The target was a DUF7455 domain-containing protein from Dactylosporangium: MTPMLISRPAVESVPELVGERCDSCGAAAKAVVTFGDAGDLAFCGHHAKKFGDRISATADKVIVEQGFDWR

The starting binder was a nanobody (VHH), numbered here sequentially rather than by an antibody scheme: EVQLVESGGGLVQPGGSLRLSCAASGFTISDDAVSWVRQAPGKGLEWVSYIFGNGGKINYADSVKGRFTISRDNSKNTLYLQMNSLRAEDTASYYCARLGLGYYDADVWGQGTLVTVSS

Predicted complex (target, then binder):
């Protein structure tokens, strides 16, 4: 199944993510990703890269720290 | 090879319970996002729940919250869905999926297991 009508994801850069921790490991998050009604997940640098292809394919929105390449 | 195999579906009366299982192979479920997604006859896919990462963060669709419980047994590399207080609208094929963090494409799908809730 492939989403056909939505350009994904919308990417916003912010100067820093304050108070966000990676939902996989607890390290400081570099990205917060919205997956529609399923809610948000926060990713550290390592996990954002690990899941980068899946985030690109499935996320509605990514809020990322300026200068971090999550893809 | 990466595989997901669901089991545990069947016919159940309204108000009843079922427990679905999803055996994973070729990857470690605690390292990834794994989820349950369902499809009612003639309808689109609806995500049900996921469990994410080593921290085990869990989310549920509002339609099942309080009735369904996702869990995993990492020693068996198996995902579960305990379904209680079943309703006719829960009738669907239930799939487990890797990286199905909602209603979008997962990279690995199981074959599905049918749950029918009917008198």
């Amino acid at each position: 199944m492939t989403p056909m009508l939505i350009s994904r994801p919308a990417v916003e850069s912010v100067p820093e993510l304050v108070g966000e921790r990676c939902d996989s490991c607890g390290a400081a998050a570099k990205a917060v990703v919205t997956f529609g009604d399923a809610g948000d997940l926060a990713f550290c640098g390592h996990h954002a890269k690990k899941f980068g292809d899946r985030i690109s394919a499935t996320a509605d929105k990514v809020i990322v720290e300026q200068g971090f390449d999550w893809r | 090879e990466v595989q997901l195999v669901e089991s545990g579906g069947g016919l159940v009366q309204p108000g009843g319970s079922l427990r679905l299982s999803c055996a994973a192979s070729g990857f470690t479920i605690s390292d990834d996002a794994v989820s349950w997604v369902r499809q009612a006859p003639g309808k689109g896919l609806e995500w049900v729940s996921y469990i994410f990462g080593n921290g085990g963060k869990i989310n549920y669709a509002d339609s099942v919250k309080g009735r369904f419980t996702i869990s995993r047994d990492n020693s068996k590399n198996t995902l579960y869905l305990q379904m209680n207080s079943l309703r006719a609208e829960d009738t669907a094929s239930y799939y487990c999926a890797r990286l199905g963090l909602g209603y979008y494409d997962a990279d690995v799908w199981g074959q599905g297991t049918l749950v029918t809730v009917s008198s």

The site on the target spanned a loop from Cys22 to Gly26, strands and a turn from Phe35 to Phe43, and a helical stretch from Lys50 to Thr58, with Arg8 and Asp60 nearby. All structures and outcomes here were computed, and none was checked by experiment. Each candidate was compared with the parent sequence, meaning the best design up to that point.

Binding was evaluated for Asp105→Glu in CDR3, which neither helped nor hurt in the prediction. The model could not place the nanobody reliably with either the shorter or the longer acid, so there were no contacts to interpret. The starting design remained the parent.

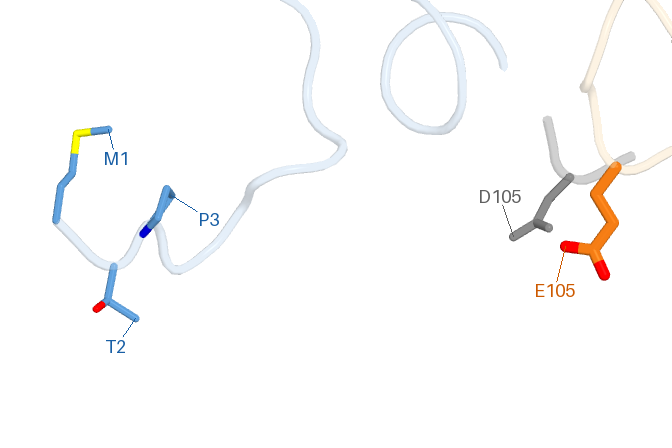
Asp105→Glu with target Met1, Thr2 and Pro3, showing the old side chain in gray, the new one in orange and target residues in blue. Here and below, any dashes link polar atoms that lie close in one sampled model; a bond that most other predictions lack is treated as absent in the text.

Basically, Gly55→Arg in CDR2 pushed predicted binding upward. The nanobody now had a defined position, with Arg55 lying along target Asp23 to Gly26, hydrogen bonding to the backbone of Cys22 and pairing its own backbone with that of Ser24. Having a side chain to rest against this loop probably helped anchor CDR2. This became the parent sequence.

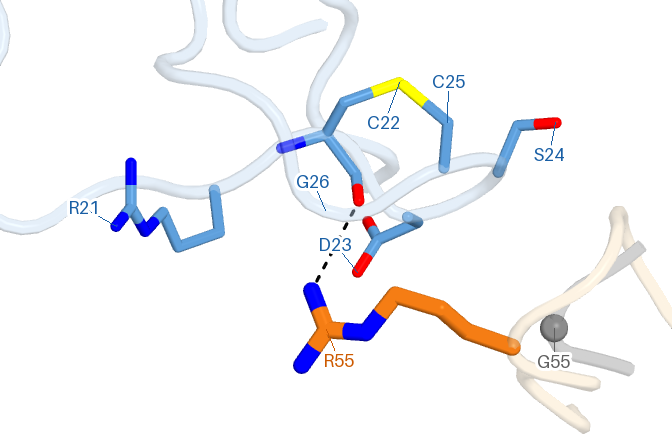
Gly55→Arg with target residues Arg21 to Gly26.

The Leu101→His mutation in CDR3 compromised predicted affinity. Leucine had rested against target Phe35 and Leu41, whereas with histidine the binding mode became uncertain again. A polar ring was presumably a poor match for those greasy neighbors, and Leu101 stayed.

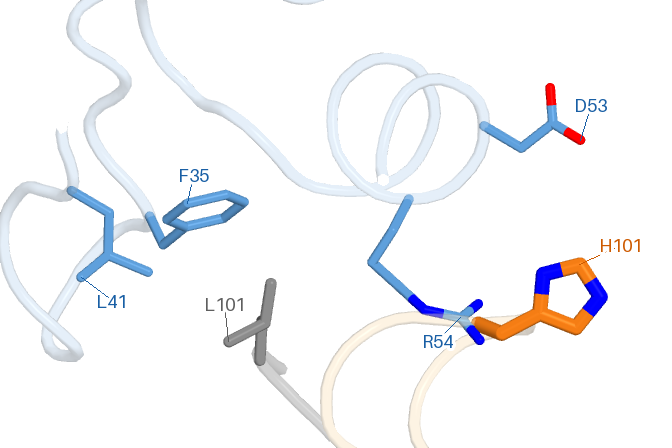
Leu101→His, laid onto the parent's pose, with target Phe35, Leu41, Asp53 and Arg54.

So here was the deal with the Leu99→Phe variant in CDR3: it was predicted to bind better. Leucine had contacted target Phe51 and Arg54, and phenylalanine kept both while also reaching Phe35. The larger ring seemed to bridge the target's two aromatics, outweighing the loss of binder Leu101's contact with target Leu41. Phe99 was carried forward.

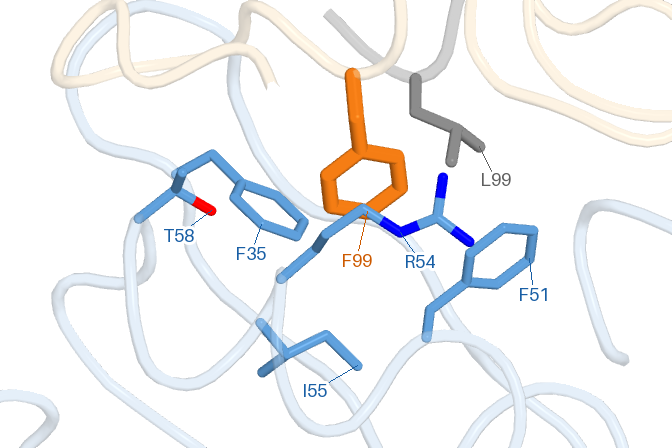
Leu99→Phe with target Phe35, Phe51, Arg54, Ile55 and Thr58.

The Arg55→Ile substitution was neutral with respect to modelled affinity. Isoleucine still covered target Asp23, Ser24 and Cys25 and kept the backbone pairing with Ser24. It gave up the Cys22 hydrogen bond and the Gly26 contact, while binder Tyr50 lost its bond to the backbone of target Ala38. Covering the loop apparently mattered more than carrying a charge. The parent kept Arg55.

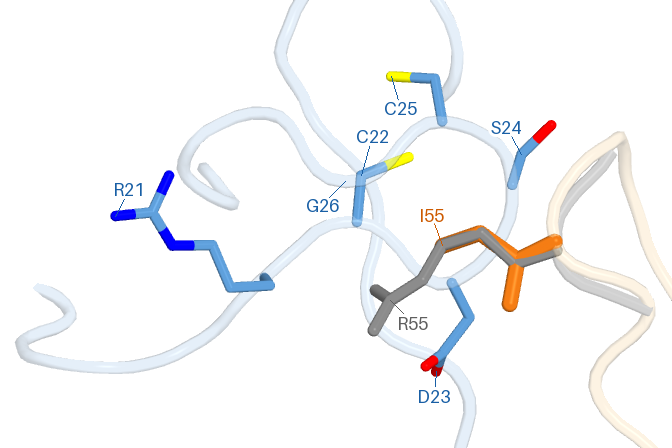
Arg55→Ile with target residues Arg21 to Gly26.

The binder bearing Gly102→Ser in CDR3 was predicted to engage the target about as tightly as the parent did. Glycine had only grazed target Phe35 and Ala38, while serine sat against Phe35 and hydrogen bonded to the backbone of Thr58. That bond may have done little more than repay the cost of taking a hydroxyl out of water. The replacement was not adopted.

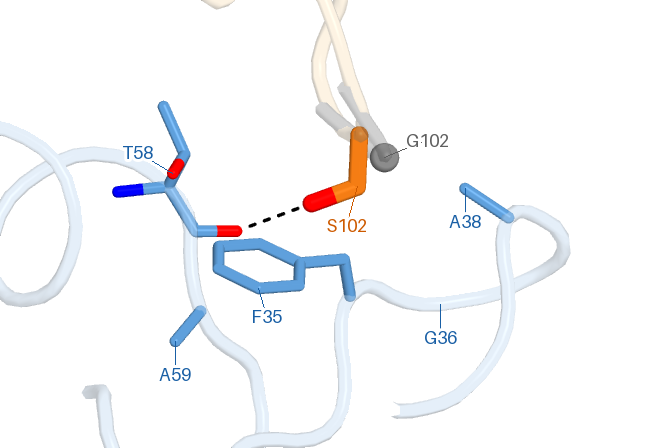
Gly102→Ser with target Phe35, Gly36, Ala38, Thr58 and Ala59.

Binding was evaluated for Ala33→Leu in CDR1, which helped in the prediction. Alanine had made no consistent contact, and leucine just brushed target Leu41. Binder Leu101 also gained a contact with target Ala38, while binder Tyr50 lost its hydrogen bond to that residue. So little direct contact hardly explained the gain, though leucine may have supported the neighboring loops. It joined the parent sequence.

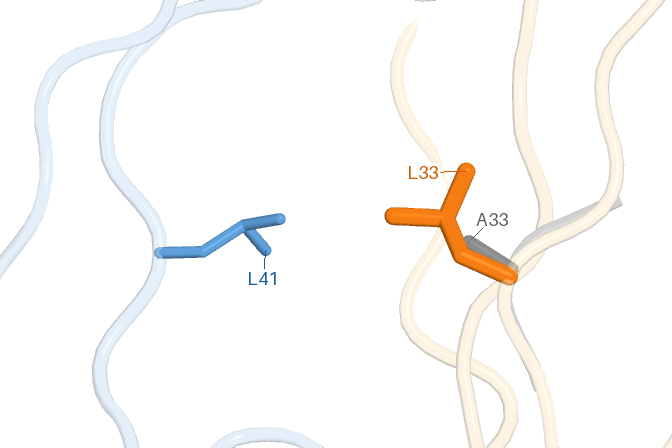
Ala33→Leu with target Leu41.

Basically, Arg98→Phe in CDR3 pushed predicted binding downward. Arginine had sat close to the like charge of target Arg54, and phenylalanine replaced that apparent repulsion with a direct contact. However, binder Asp32 lost its salt bridge to Arg54, which may have cost more than the ring gained. Arg98 was retained.

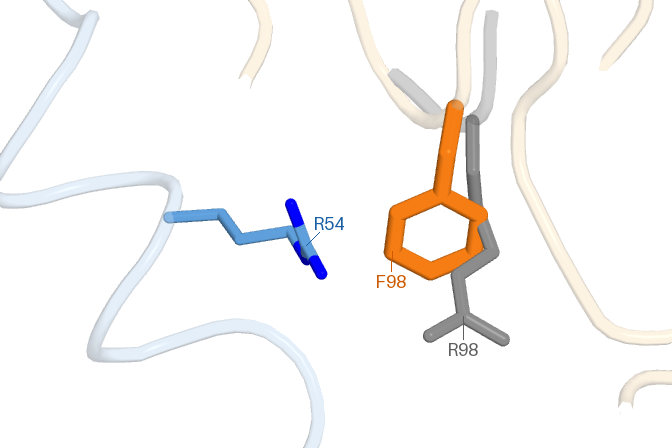
Arg98→Phe with target Arg54.

The Asn54→Phe mutation in CDR2 left predicted affinity about where it was. Both residues met target Ser24 through a hydrogen bond between backbones, which would explain why such different side chains made so little difference. The parent kept Asn54.

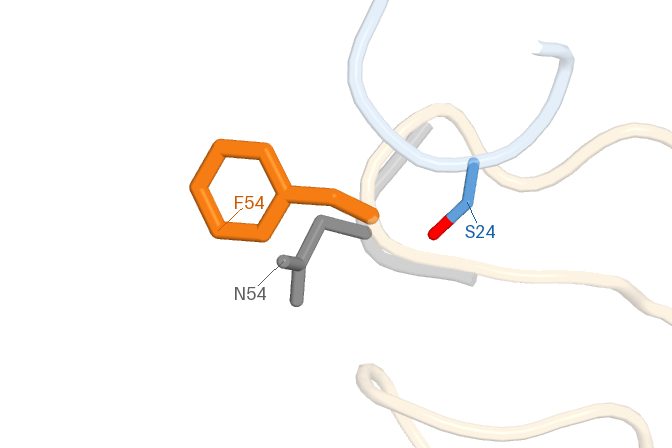
Asn54→Phe with target Ser24.

So here was the deal with the Leu101→Ile variant: it was expected to bind about the same. Both isomers rested against target Phe35 and Ala38, consistent with a spot that suited an aliphatic side chain of this size. Binder Tyr103 picked up contacts with target Arg8 and Thr58 and a hydrogen bond to Asp60, but with no net benefit. Leu101 stayed.

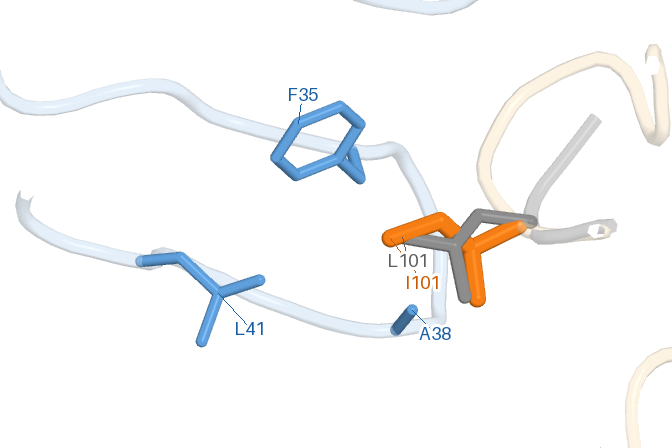
Leu101→Ile with target Phe35, Ala38 and Leu41.

The Arg55→Ile/Gly102→Ser substitutions together enhanced predicted affinity. Ile55 again held target Asp23 to Cys25 without arginine's Cys22 and Gly26 contacts. Where Gly102 had skimmed target Thr58, serine now hydrogen bonded to the backbone of Phe35 and leaned on Gly36. Binder Tyr103 engaged target Arg8, Thr58 and Asp60, while binder Asp105 let go of Thr58.

Each replacement had been neutral alone, before Leu33 was present, so the gain could have come from the pairing or from the changed background. Both went into the parent sequence.

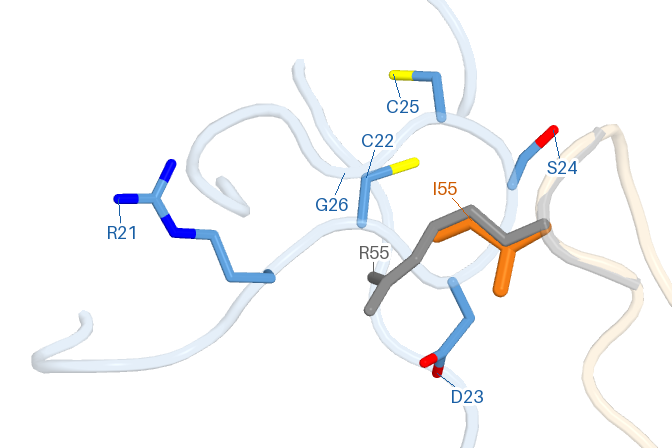
Arg55→Ile in the double replacement, with target residues Arg21 to Gly26.

The binder bearing Phe52→Val in CDR2 was predicted to engage the target less tightly than the parent did. Phenylalanine had spanned target Asp23, Ser24, Leu41, Phe43 and Phe51, but valine reached only Ser24 and Leu41. Binder Asp32 also lost touch with target Phe51. Valine was probably too small to fill this hydrophobic patch, and Phe52 stayed.

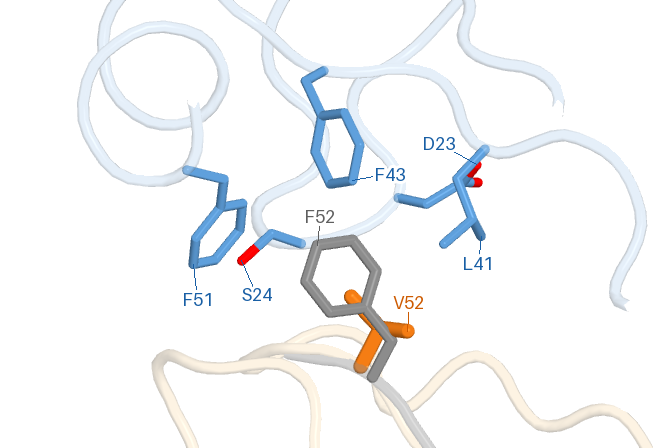
Phe52→Val with target Asp23, Ser24, Leu41, Phe43 and Phe51.

Binding was evaluated for Leu33→Gln, which hurt badly in the prediction. The light touch on target Leu41 disappeared, as did binder Ser102's hydrogen bond to the backbone of target Phe35. Since leucine had also beaten alanine, this position appeared to need nonpolar bulk, perhaps to hold the binding loops in shape. Leu33 was kept.

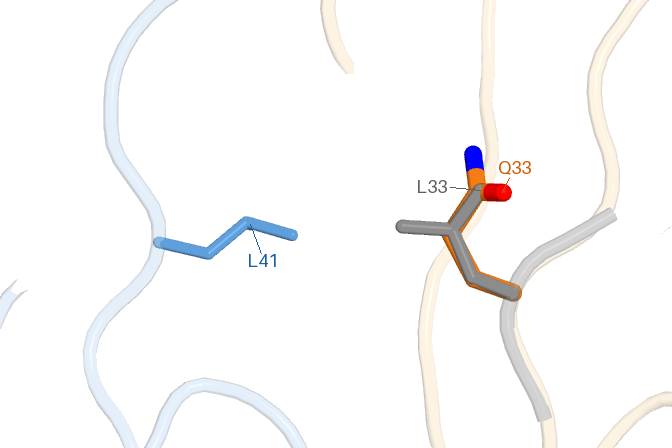
Leu33→Gln with target Leu41.

Basically, Phe99→Gln pushed predicted binding sharply downward. Glutamine still met target Phe51 and Arg54, and its backbone hydrogen bonded to Arg54, but it missed Phe35. Binder Leu101, Tyr103 and Asp107 lost packing against target Ala38, Asp60 and Arg54, respectively, although binder Tyr50 regained its bond to Ala38. The aromatic ring seemed to seat much of CDR3, and it stayed.

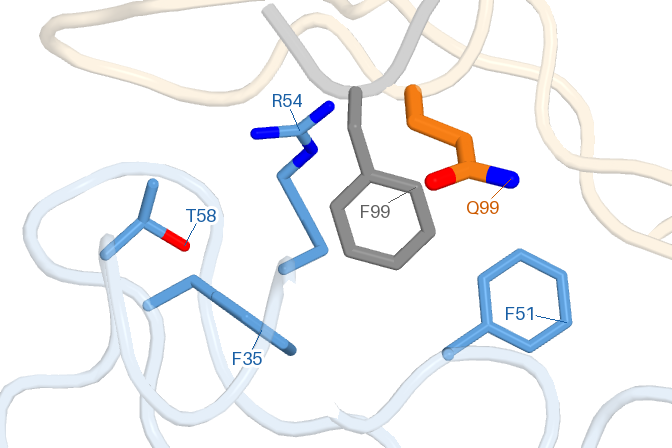
Phe99→Gln with target Phe35, Phe51, Arg54 and Thr58.

The Phe52→Ile/Lys57→Tyr mutations in CDR2 compromised predicted affinity. Isoleucine kept most of phenylalanine's neighbors but fell short of target Phe51. Tyrosine lay against target Asp23 and Leu41 as lysine had, without the salt bridge to Asp23. Binder Tyr50 regained its bond to target Ala38, but binder Asp32, Ser102 and Tyr103 lost their links to target Phe51, Phe35 and Arg8. Either replacement could have been responsible, and neither was kept.

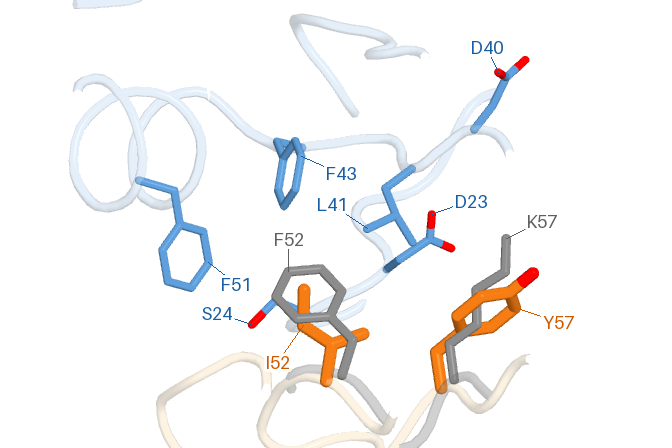
Phe52→Ile/Lys57→Tyr with target Asp23, Ser24, Asp40, Leu41, Phe43 and Phe51.

So here was the deal with the Asp105→Asn variant: its modelled binding was about the same. Aspartate had made only glancing contact with target Ala57 and Thr58. Asparagine settled against Ala57 and hydrogen bonded to its backbone, while its own backbone bonded to target Arg54. Binder Leu101 lost target Ala38, however, so the changes may have cancelled out. Asp105 remained.

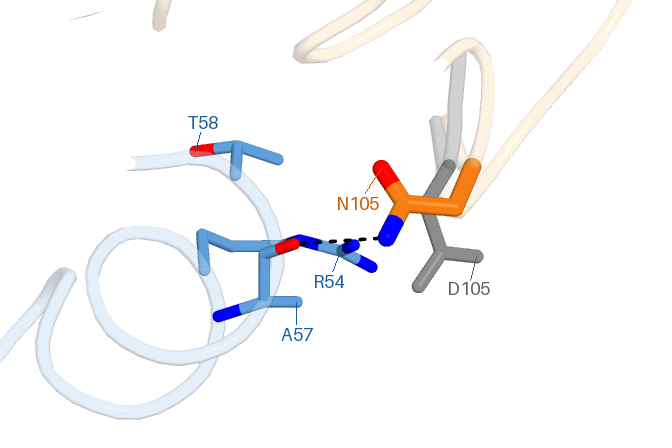
Asp105→Asn with target Arg54, Ala57 and Thr58.

The Phe99→His/Tyr103→Arg substitutions greatly reduced predicted affinity. Phe99's contacts with target Phe35, Phe51 and Arg54, and Tyr103's with Arg8, Thr58 and Asp60, gave way to a complex the model could not settle. Histidine brought polarity to an aromatic patch, and arginine may have been repelled by target Arg8, but their effects could not be separated. The parent was unchanged.

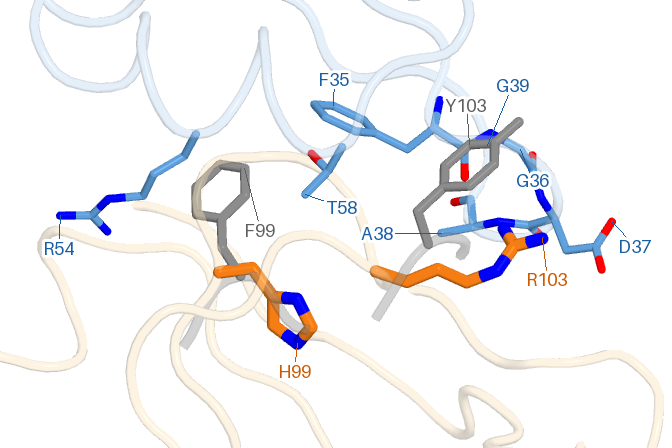
Phe99→His/Tyr103→Arg, laid onto the parent's pose, with target Phe35 to Gly39, Arg54 and Thr58.

The binder bearing Phe99→Leu/Tyr103→Val was predicted to engage the target far less tightly than the parent did. Leucine lost target Phe35 and Phe51 and only brushed Arg54, and valine held none of tyrosine's contacts. Binder Leu101, Ser102 and Asp107 lost their links to target Ala38, Phe35 and Arg54, while binder Ser102 and Asp105 came to rest on target Thr58. Leucine had already trailed phenylalanine at position 99, so valine's share was unclear. Both aromatics stayed.

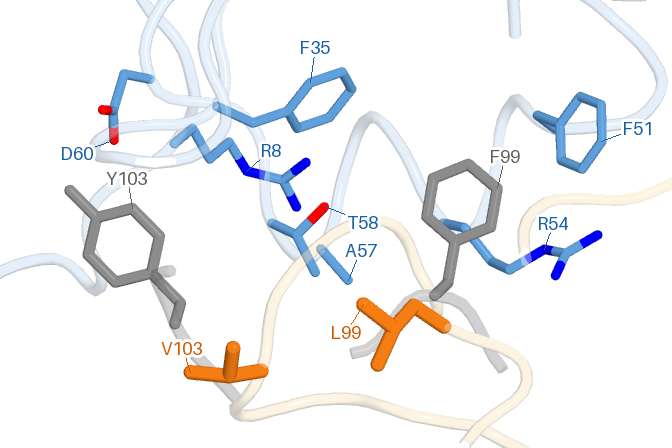
Phe99→Leu/Tyr103→Val with target Arg8, Phe35, Phe51, Arg54, Ala57, Thr58 and Asp60.

Binding was evaluated for Phe52→Tyr/Lys57→Leu, which hurt severely in the prediction. Tyrosine kept all of phenylalanine's neighbors, while leucine still touched target Asp23 but lost the salt bridge and the Leu41 contact. Binder Ser102 lost its bond to target Phe35, and binder Tyr103 lost Thr58 and its bond to Asp60. A hydroxyl pressed into a nonpolar patch, the missing charge, or both could have been the cause. Neither replacement was adopted.

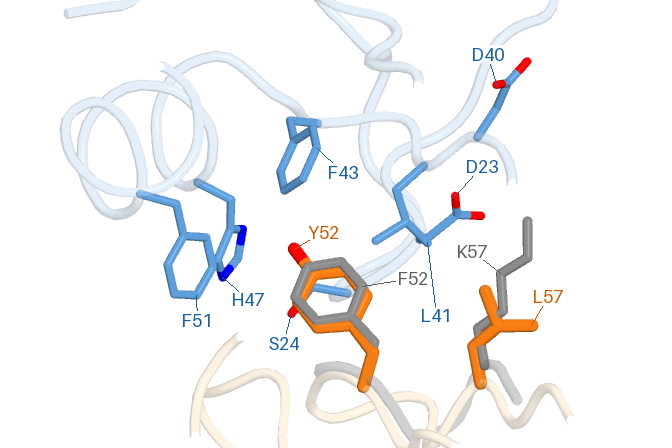
Phe52→Tyr/Lys57→Leu with target Asp23, Ser24, Asp40, Leu41, Phe43, His47 and Phe51.

The best design overall carried Ala33→Leu/Gly55→Ile/Leu99→Phe/Gly102→Ser, had a confidently modelled interface and was predicted to bind far better than the start: EVQLVESGGGLVQPGGSLRLSCAASGFTISDDLVSWVRQAPGKGLEWVSYIFGNIGKINYADSVKGRFTISRDNSKNTLYLQMNSLRAEDTASYYCARFGLSYYDADVWGQGTLVTVSS

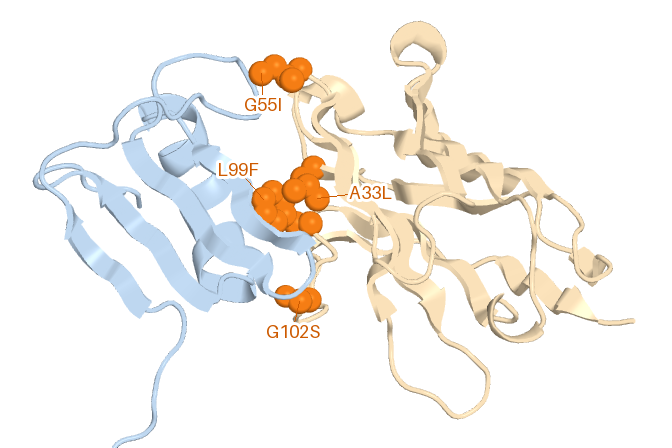
The final complex, with the target in pale blue, the binder in pale orange and side chains that differ from the start as orange spheres.

For this target, the predictions favored covering the hydrophobic surface formed by Phe35, Leu41, Phe43 and Phe51. On the binder, that meant phenylalanine at 52 and 99, leucine or isoleucine at 101, and leucine in a probable supporting role at 33. Binder position 55 did better with a side chain along the target's Asp23 to Cys25 loop, and either arginine or isoleucine served.

Around that core, the favored design paired binder Lys57 with target Asp23, Ser102 with the backbone of target Phe35, and Tyr103 with target Asp60, although none of these was shown to help on its own. Binder Trp47, Tyr50 and Asn59 also met the target around Ala38, but were never varied. Binder positions 54 and 105 tolerated the replacements tried.

The predictions argued against polar replacements at binder positions 33, 99 and 101, smaller side chains at 52 and 99, and trading Arg98 for phenylalanine. Added hydrogen bonds did not reliably improve predicted binding, whereas thinning the hydrophobic core consistently weakened it.